# Designing a minibinder against a Vibrio DUF4402 protein

The target is a DUF4402 domain-containing protein from Vibrio.

Target sequence: MKTIKSLTLFFSVFVLITNTHASIDTAERHLKRLQLKQVESFDFGRLIRNGNLKGTITISPSGQVIERNIRALERIKPALFYLCGEPNHKFQLELPTQVNLKSIKASSISIGDFTSNLNNWEGQLPVSGCKNIRIGATIEWYSHKNIGGIDSHFPISVHYVNPQ

Starting binder: DEEKELEKEMNLPKYAVMYARALLNGGAIIHIRFKGNPIYIPPDKLPKKVQIKILKAALKRLDPNDPEDKELYEAVKKKLEELEQ

Structure prediction before any mutation:
């Protein structure tokens, strides 16, 4: 009789299949709360624009940078999050499509076009219960005015998929 | 008034439902400032009055008769009752 440690994953899937209807409400109440912790923040450093043109700067989850009429004067970094929750369970992140950033000098600037190392913002927590998530973004600068101070907030949410 | 400024900066009319999801299910609030690294705020570390305003704004935007909204509506209502005790 073989030891079935790798089938612990299969056993979990089997139990999910056989007990889904009987314990849907109970399983949801017992799942670990998802916690999303910052490991590294977005870092766009100091940015300069090329004259009065509309500009964009994009950082991918892997750290690739594409600049159009904006140049970063310092190294920029994508965001890195550490998501912890119930092992082997699927999750989905939700982010806004685009966020207009408030500028003290009334310049028009936004962050959006978020990307990640996840497929369609979905993933599965490993057996350890924690997973690194890298998020890229695009800054767009529309105004001819300098970016003054910026002070804006937006949410990131995460939830379990198939909480049945 | 720091609380009023935070509410304005959060743009609750646009994001209230998503903030509520972050508060109830998990997530983060990203505070972006120029000339500094973004600050990530755990939603449950927000002042209680701000949490209540988020949930009330979300409640106004959820339809309890829409199957897609019903679960979140009830969770928001329950959490709001807990906070207002």
């Amino acid at each position: 009789m073989k030891t079935i440690k790798s089938l612990t994953l299969f056993f979990s899937v089997f139990v999910l299949i056989t007990n889904t209807h009987a314990s849907i409400d109970t399983a949801e109440r017992h799942l670990k709360r998802l916690q999303l912790k910052q490991v590294e923040s977005f870092d766009f450093g100091r940015l300069i624009r090329n004259g009065n043109l509309k500009g964009t700067i994009t950082i991918s989850p892997s750290g690739q940078v594409i600049e159009r009429n904006i140049r970063a004067l310092e190294r920029i970094k994508p965001a890195l999050f550490y998501l912890c929750g119930e092992p082997n369970h699927k999750f989905q992140l939700e982010l806004p499509t685009q966020v207009n950033l408030k500028s003290i000098k009334a310049s028009s600037i936004s962050i959006g076009d978020f990307t990640s190392n996840l497929n369609n913002w979905e993933g599965q927590l490993p057996v350890s219960g924690c997973k690194n998530i890298r998020i890229g973004a695009t800054i767009e600068w529309y105004s001819h005015k300098n970016i003054g101070g910026i002070d804006s907030h937006f949410p990131i949410s995460v939830h379990y998929v198939n909480p049945q | 008034d720091e609380e009023k400024e935070l509410e304005k900066e959060m743009n609750l009319p646009k994001y209230a439902v998503m903030y509520a999801r972050a508060l109830l299910n998990g997530g983060a609030i990203i505070h972006i400032r120029f000339k500094g690294n973004p600050i990530y705020i755990p939603p449950d570390k927000l002042p209680k009055k701000v949490q209540i305003k988020i949930l009330k704004a979300a409640l106004k935007r959820l339809d309890p008769n829409d199957p897609e909204d019903k679960e979140l509506y009830e969770a928001v209502k329950k959490k709001l009752e807990e906070l207002e005790q």

All structures and binding effects described here come from prediction rather than experiment.

## The first strand and the helices

The first step applies I29T/N37S to the starting binder, which serves as the template, the design against which changes are judged. I29, in the first strand, rests against target H153, while loop residue N37 grazes target S41, F42 and D43. For this binder, the pair is predicted to hinder binding. No reliable complex emerges. Threonine offers the histidine ring less nonpolar surface, a possible cost that cannot be separated from that of N37S.

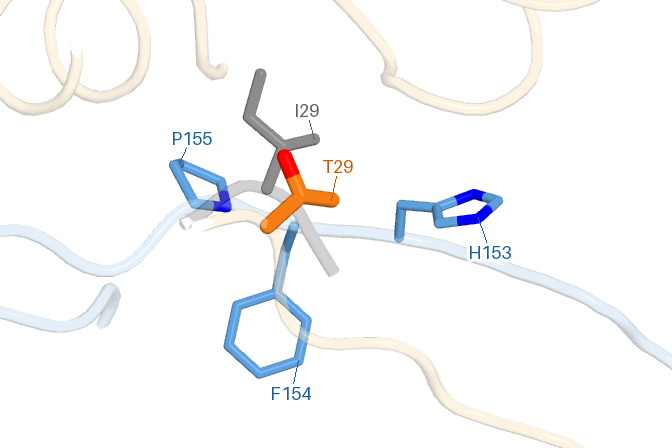
Close-up of I29T near target H153, F154 and P155, with the old side chain gray, the new one orange and target residues blue. Throughout, dashed lines are the polar contacts of just the one model drawn; the text counts only contacts that most of the models share.

Next comes L24R/I41V. L24, in the second helix, makes a backbone hydrogen bond to target R33, and I41, in the second strand, only brushes target H153. The variant is expected to bind more weakly than the template. Its placement is uncertain; the new arginine might repel target R33, or the smaller valine might loosen the binder's own packing.

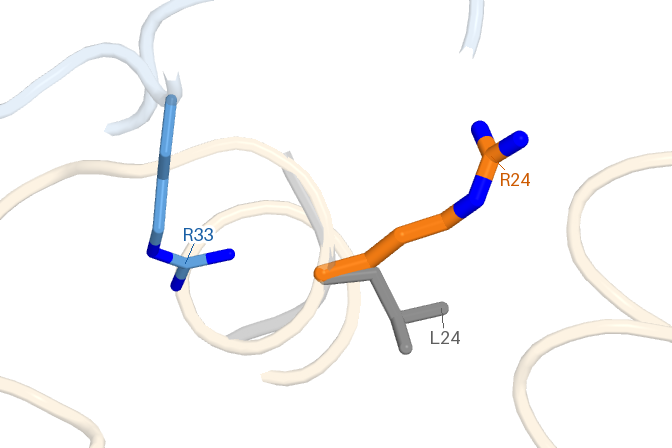
Close-up of L24R with target R33.

Y15F/Y40R replaces Y15, which lies against target V99 and P155 from the second helix, and Y40, which packs and hydrogen-bonds with target Q38 from the second strand. The variant shows poorer predicted binding. With no dependable pose, the loss cannot be assigned to either the missing hydroxyl at 15 or the missing ring at 40.

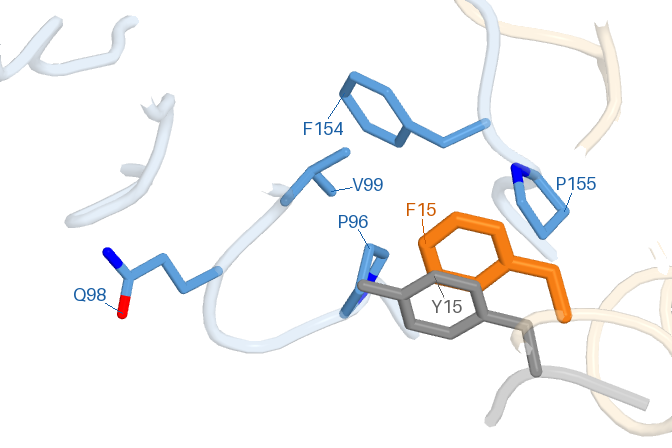
Close-up of Y15F with target P96, Q98, V99, F154 and P155.

L6I/L23K alters both helices: L6 leans on target H153, and L23 forms a backbone hydrogen bond to target R33. Grafting these changes onto the template loosens its modelled grip. The binding mode is unresolved. Lysine near an arginine is plausibly unfavorable, and β-branched isoleucine suits a helix less well than leucine.

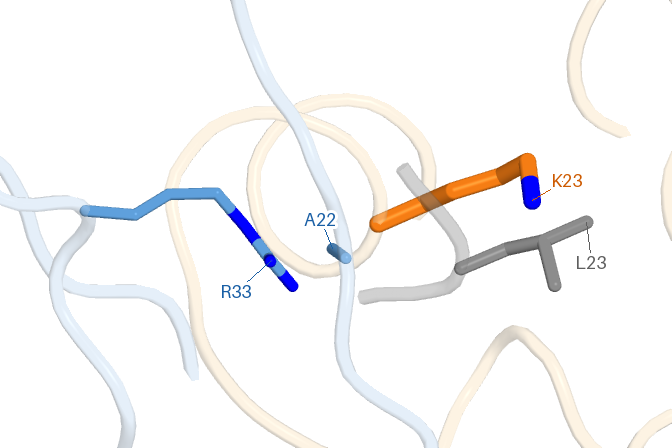
Close-up of L23K with target A22 and R33.

## The strand pairing and its flanks

I30F/F34W enlarges side chains along the binder's main contact segment. I30 sits against target F81, F154 and I156, and loop residue F34 against target I147, G149 and I150; their backbones pair with F154 and I150, respectively. Against the template, predicted binding is worse. No convincing pose is found, perhaps because one of the larger rings crowds the paired backbones.

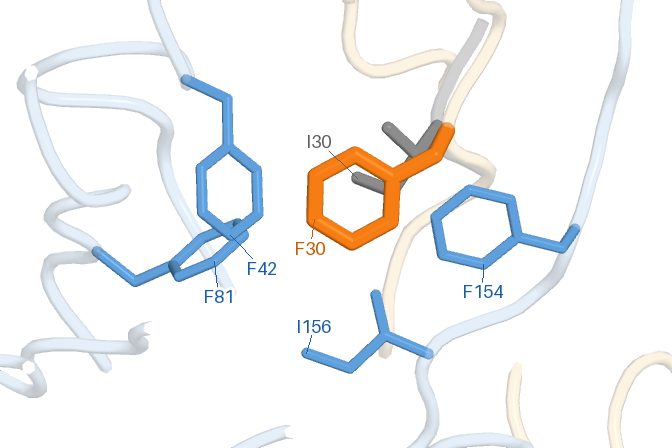
Close-up of I30F with target F42, F81, F154 and I156.

In E9R/I29F, both original residues touch target H153. E9, in the first helix, also shares a backbone hydrogen bond with it and lies near the like-charged target D151. The changes may render the binder less potent, according to the prediction. Although arginine should relieve the repulsion, the complex cannot be placed reliably, so any benefit remains unseen.

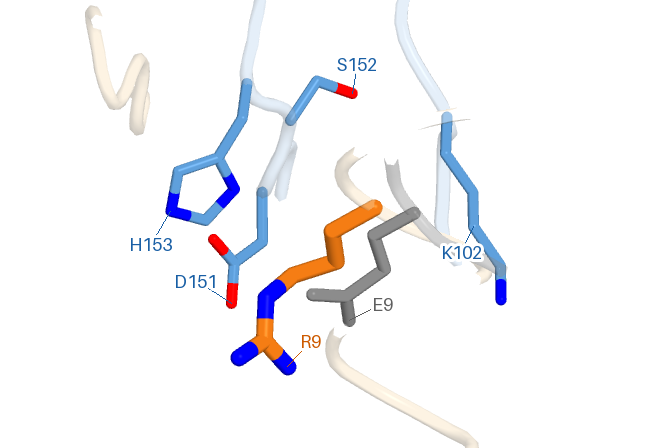
Close-up of E9R with target K102, D151, S152 and H153.

M18L/A28M follows. M18, in the second helix, covers target E94, L95, P96 and P155, while strand residue A28 only pairs its backbone with target I156. For this binder, the pair is predicted to help binding greatly, and the variant becomes the template. L18 keeps the same partners, and M28 retains the pairing while reaching target L36 and K37. Elsewhere, binder Y40 gains a hydrogen bond to target S41, while binder K8, I30 and P38 lose contacts with target K102, F81 and S41, respectively. Added burial at 28 is a likely contributor, though the less flexible leucine may also help.

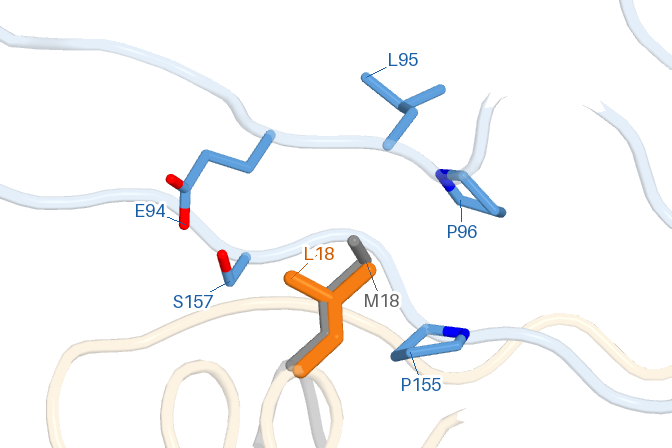
Close-up of M18L with target E94, L95, P96, P155 and S157.

The next step tests Y19W/R33N on this template. Y19, in the second helix, hydrogen-bonds to the backbone of target H153 and packs against F154 and P155; binder R33, in the first strand, skims target I150 and D151. The variant is expected to bind far more weakly. The pose shifts, neither new residue holds a persistent contact, and binder E9 and M10 leave target H153. Tyrosine's ring and hydroxyl may together fix the helix in place, though R33N could share responsibility.

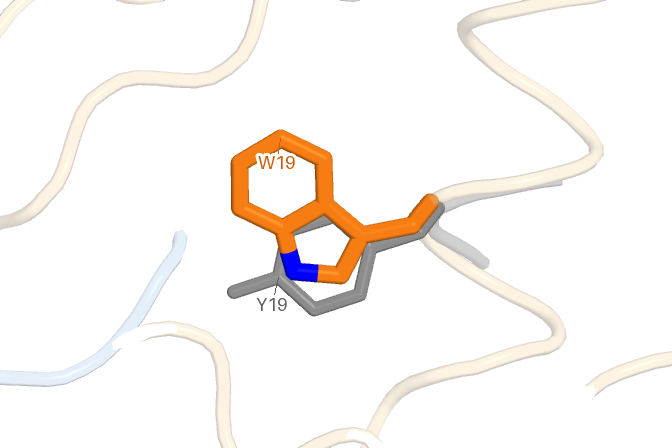
Close-up of Y19W, with the template laid onto the variant's pose and no target residues drawn.

E9V/I30M removes the binder's charge beside target D151 and replaces the isoleucine lying on target F154 and I156. The variant shows much poorer predicted binding. V9 keeps its contacts with target H153, and M30 stays paired with F154 but trades I156 for F42. Binder L24 loses its hydrogen bond to target R33, and Y40 those to S41 and F42. Isoleucine's compact shape may fit this site better, and valine may weaken the first helix.

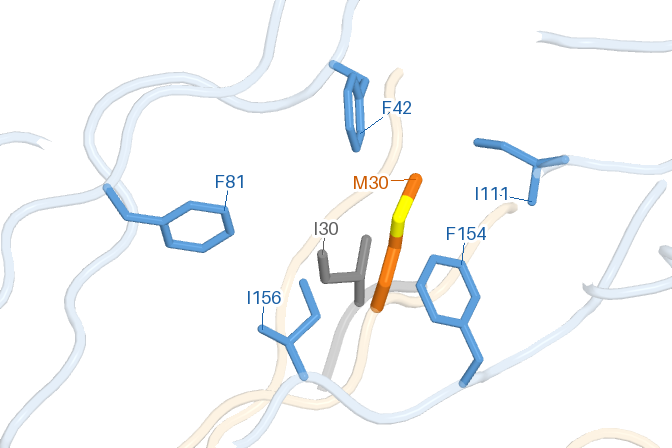
Close-up of I30M with target F42, F81, I111, F154 and I156.

## The connecting loop and neighboring contacts

R21K/P38D changes R21, which forms a salt bridge from the second helix to target E94, and loop residue P38, which lightly meets target S41 and F42. Grafting the pair onto the template greatly loosens its modelled grip. K21 preserves the bridge and D38 settles against S41, but binder I32 loses target L101 and Y40 loses its hydrogen bond to S41. Since the bridge survives, the loss of proline's restraint on the loop is the likelier cause.

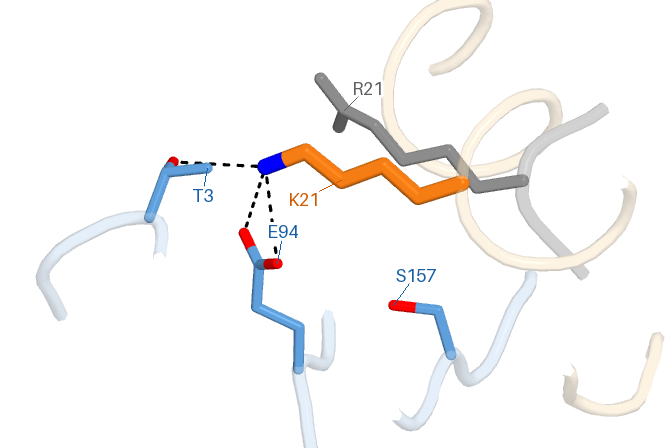
Close-up of R21K with target T3, E94 and S157.

I30R/N37L exchanges the isoleucine on target F154 and I156 and the asparagine at the fringe of target S41 and D43. Predicted binding is far worse than the template's. No trustworthy pose remains. Burying a charge among nonpolar residues is probably costly, and every variant replacing I30 has fared worse, though always with a second change.

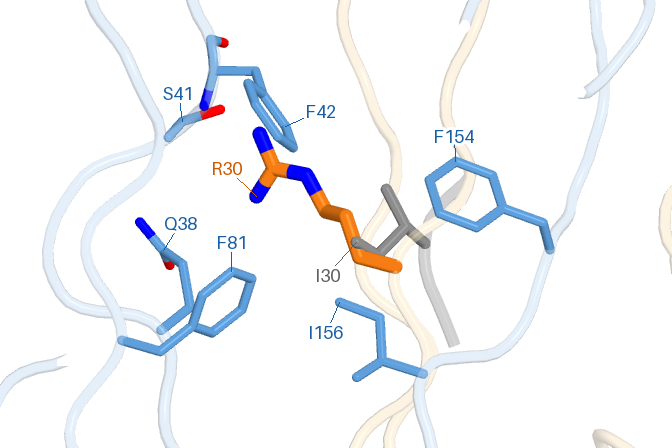
Close-up of I30R on the template's pose, with target Q38, S41, F42, F81, F154 and I156.

I29D/R33L concerns the first strand, where I29 contacts target H153 and binder R33 lies just within reach of target I150 and D151. The prediction suggests that these changes make the binder far less potent. The model cannot settle on a complex. Aspartate is a poor strand former, and the variants carrying T29, F29 and D29 together hint that isoleucine's shape matters. Losing the arginine could also contribute.

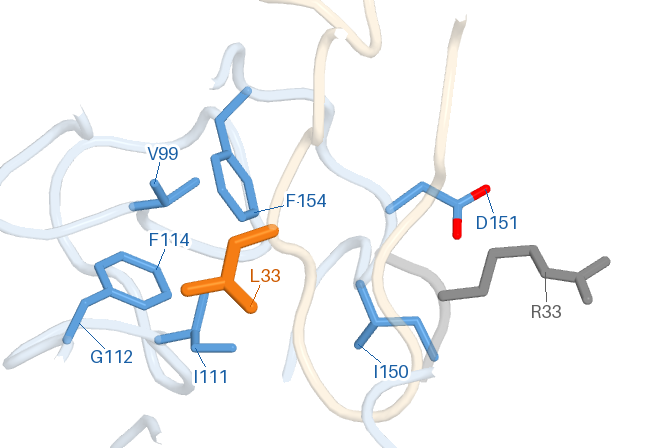
Close-up of R33L on the template's pose, with target V99, I111, G112, F114, I150, D151 and F154.

## The second helix and the ends of the first strand

Y15Q/L23Q puts glutamines into the second helix. In this template, Y15 packs against target P96 and P155 and hydrogen-bonds to the Q98 backbone, while L23 makes its backbone bond to target R33. For this binder, the pair is predicted to hinder binding. Q23 keeps that bond, but Q15 gives up tyrosine's contacts for a hydrogen bond to the target H153 backbone. Taken with the earlier Y15F variant, this suggests that both ring and hydroxyl are useful.

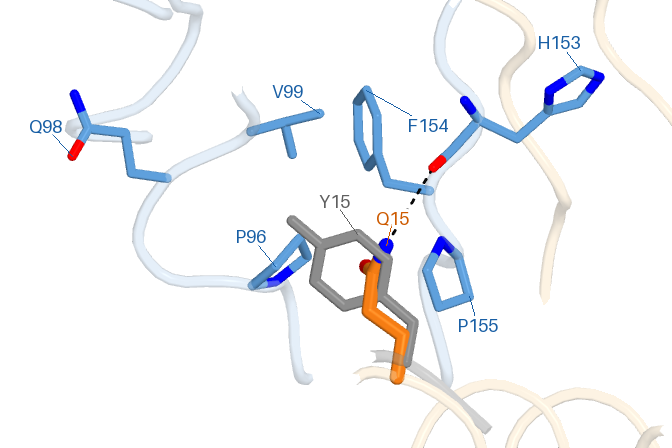
Close-up of Y15Q with target P96, Q98, V99, H153, F154 and P155.

R21K/F34Y revisits the salt bridge to target E94 and changes F34, which now rests on target I109 and I150. The variant is expected to bind more strongly and becomes the template. K21 maintains the bridge, while Y34 packs against target I147, G148 and I150 and pairs with the I150 backbone. Tyrosine may seat the loop better while adding less bulk than tryptophan. R21K has now appeared with opposite outcomes, which points toward its partner changes, although neither is tested alone.

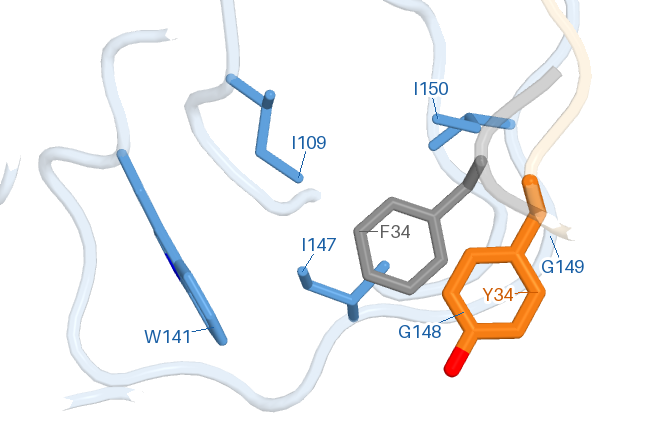
Close-up of F34Y with target I109, W141, I147, G148, G149 and I150.

Y19L/G27V replaces the tyrosine that engages target H153, F154 and P155, along with a first-strand glycine in slight contact with target L36 and I156 to V158. The variant shows much poorer predicted binding. Its pose is undetermined. Leucine, like tryptophan, lacks tyrosine's hydroxyl, and valine may not fit where the chain turns from helix into strand.

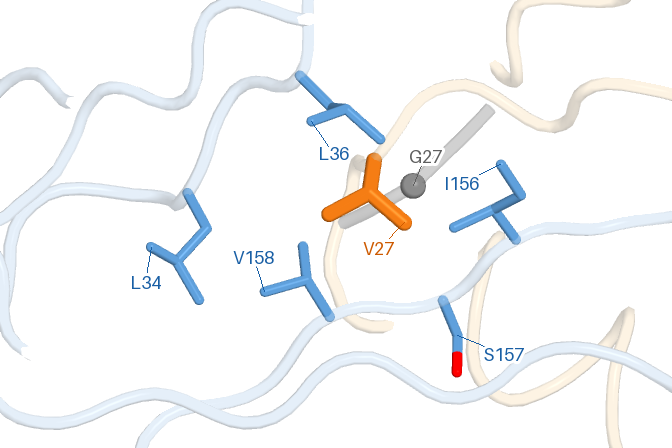
Close-up of G27V on the template's pose, with target L34, L36, I156, S157 and V158.

## The interface as a whole

The best design carries M18L/R21K/A28M/F34Y. It has a confidently modelled interface and far better predicted binding than the starting binder.

Final binder: DEEKELEKEMNLPKYAVLYAKALLNGGMIIHIRYKGNPIYIPPDKLPKKVQIKILKAALKRLDPNDPEDKELYEAVKKKLEELEQ

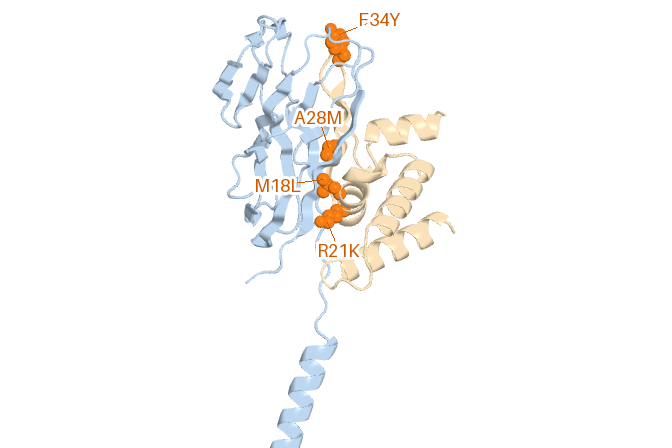
The final complex, with the target pale blue, the binder pale orange and the changed side chains as orange spheres.

The predictions favor a binder whose backbone pairs with the target from I150 to V158, here through binder positions 26, 28, 30, 32 and 34. Along this segment they favor methionine at 28 reaching target L36 and K37, isoleucine at 29 against H153 and at 30 against F154 and I156, and tyrosine at 34 beside I147 and I150. The second helix is best served by tyrosines at 15 and 19, which combine packing near target P155 with hydrogen bonds to the target backbone, leucine at 18, and a positive side chain at 21 for target E94. P38 and Y40 appear worth keeping beside target S41 and F42.

The predictions disfavor variants with aromatic, flexible or charged replacements at 30, polar or aromatic ones at 29, tryptophan at 34, positive charges at 23 or 24 near target R33, or loss of the tyrosines at 15, 19 and 40. Because every change is tested in a pair, these preferences for individual positions remain inferences.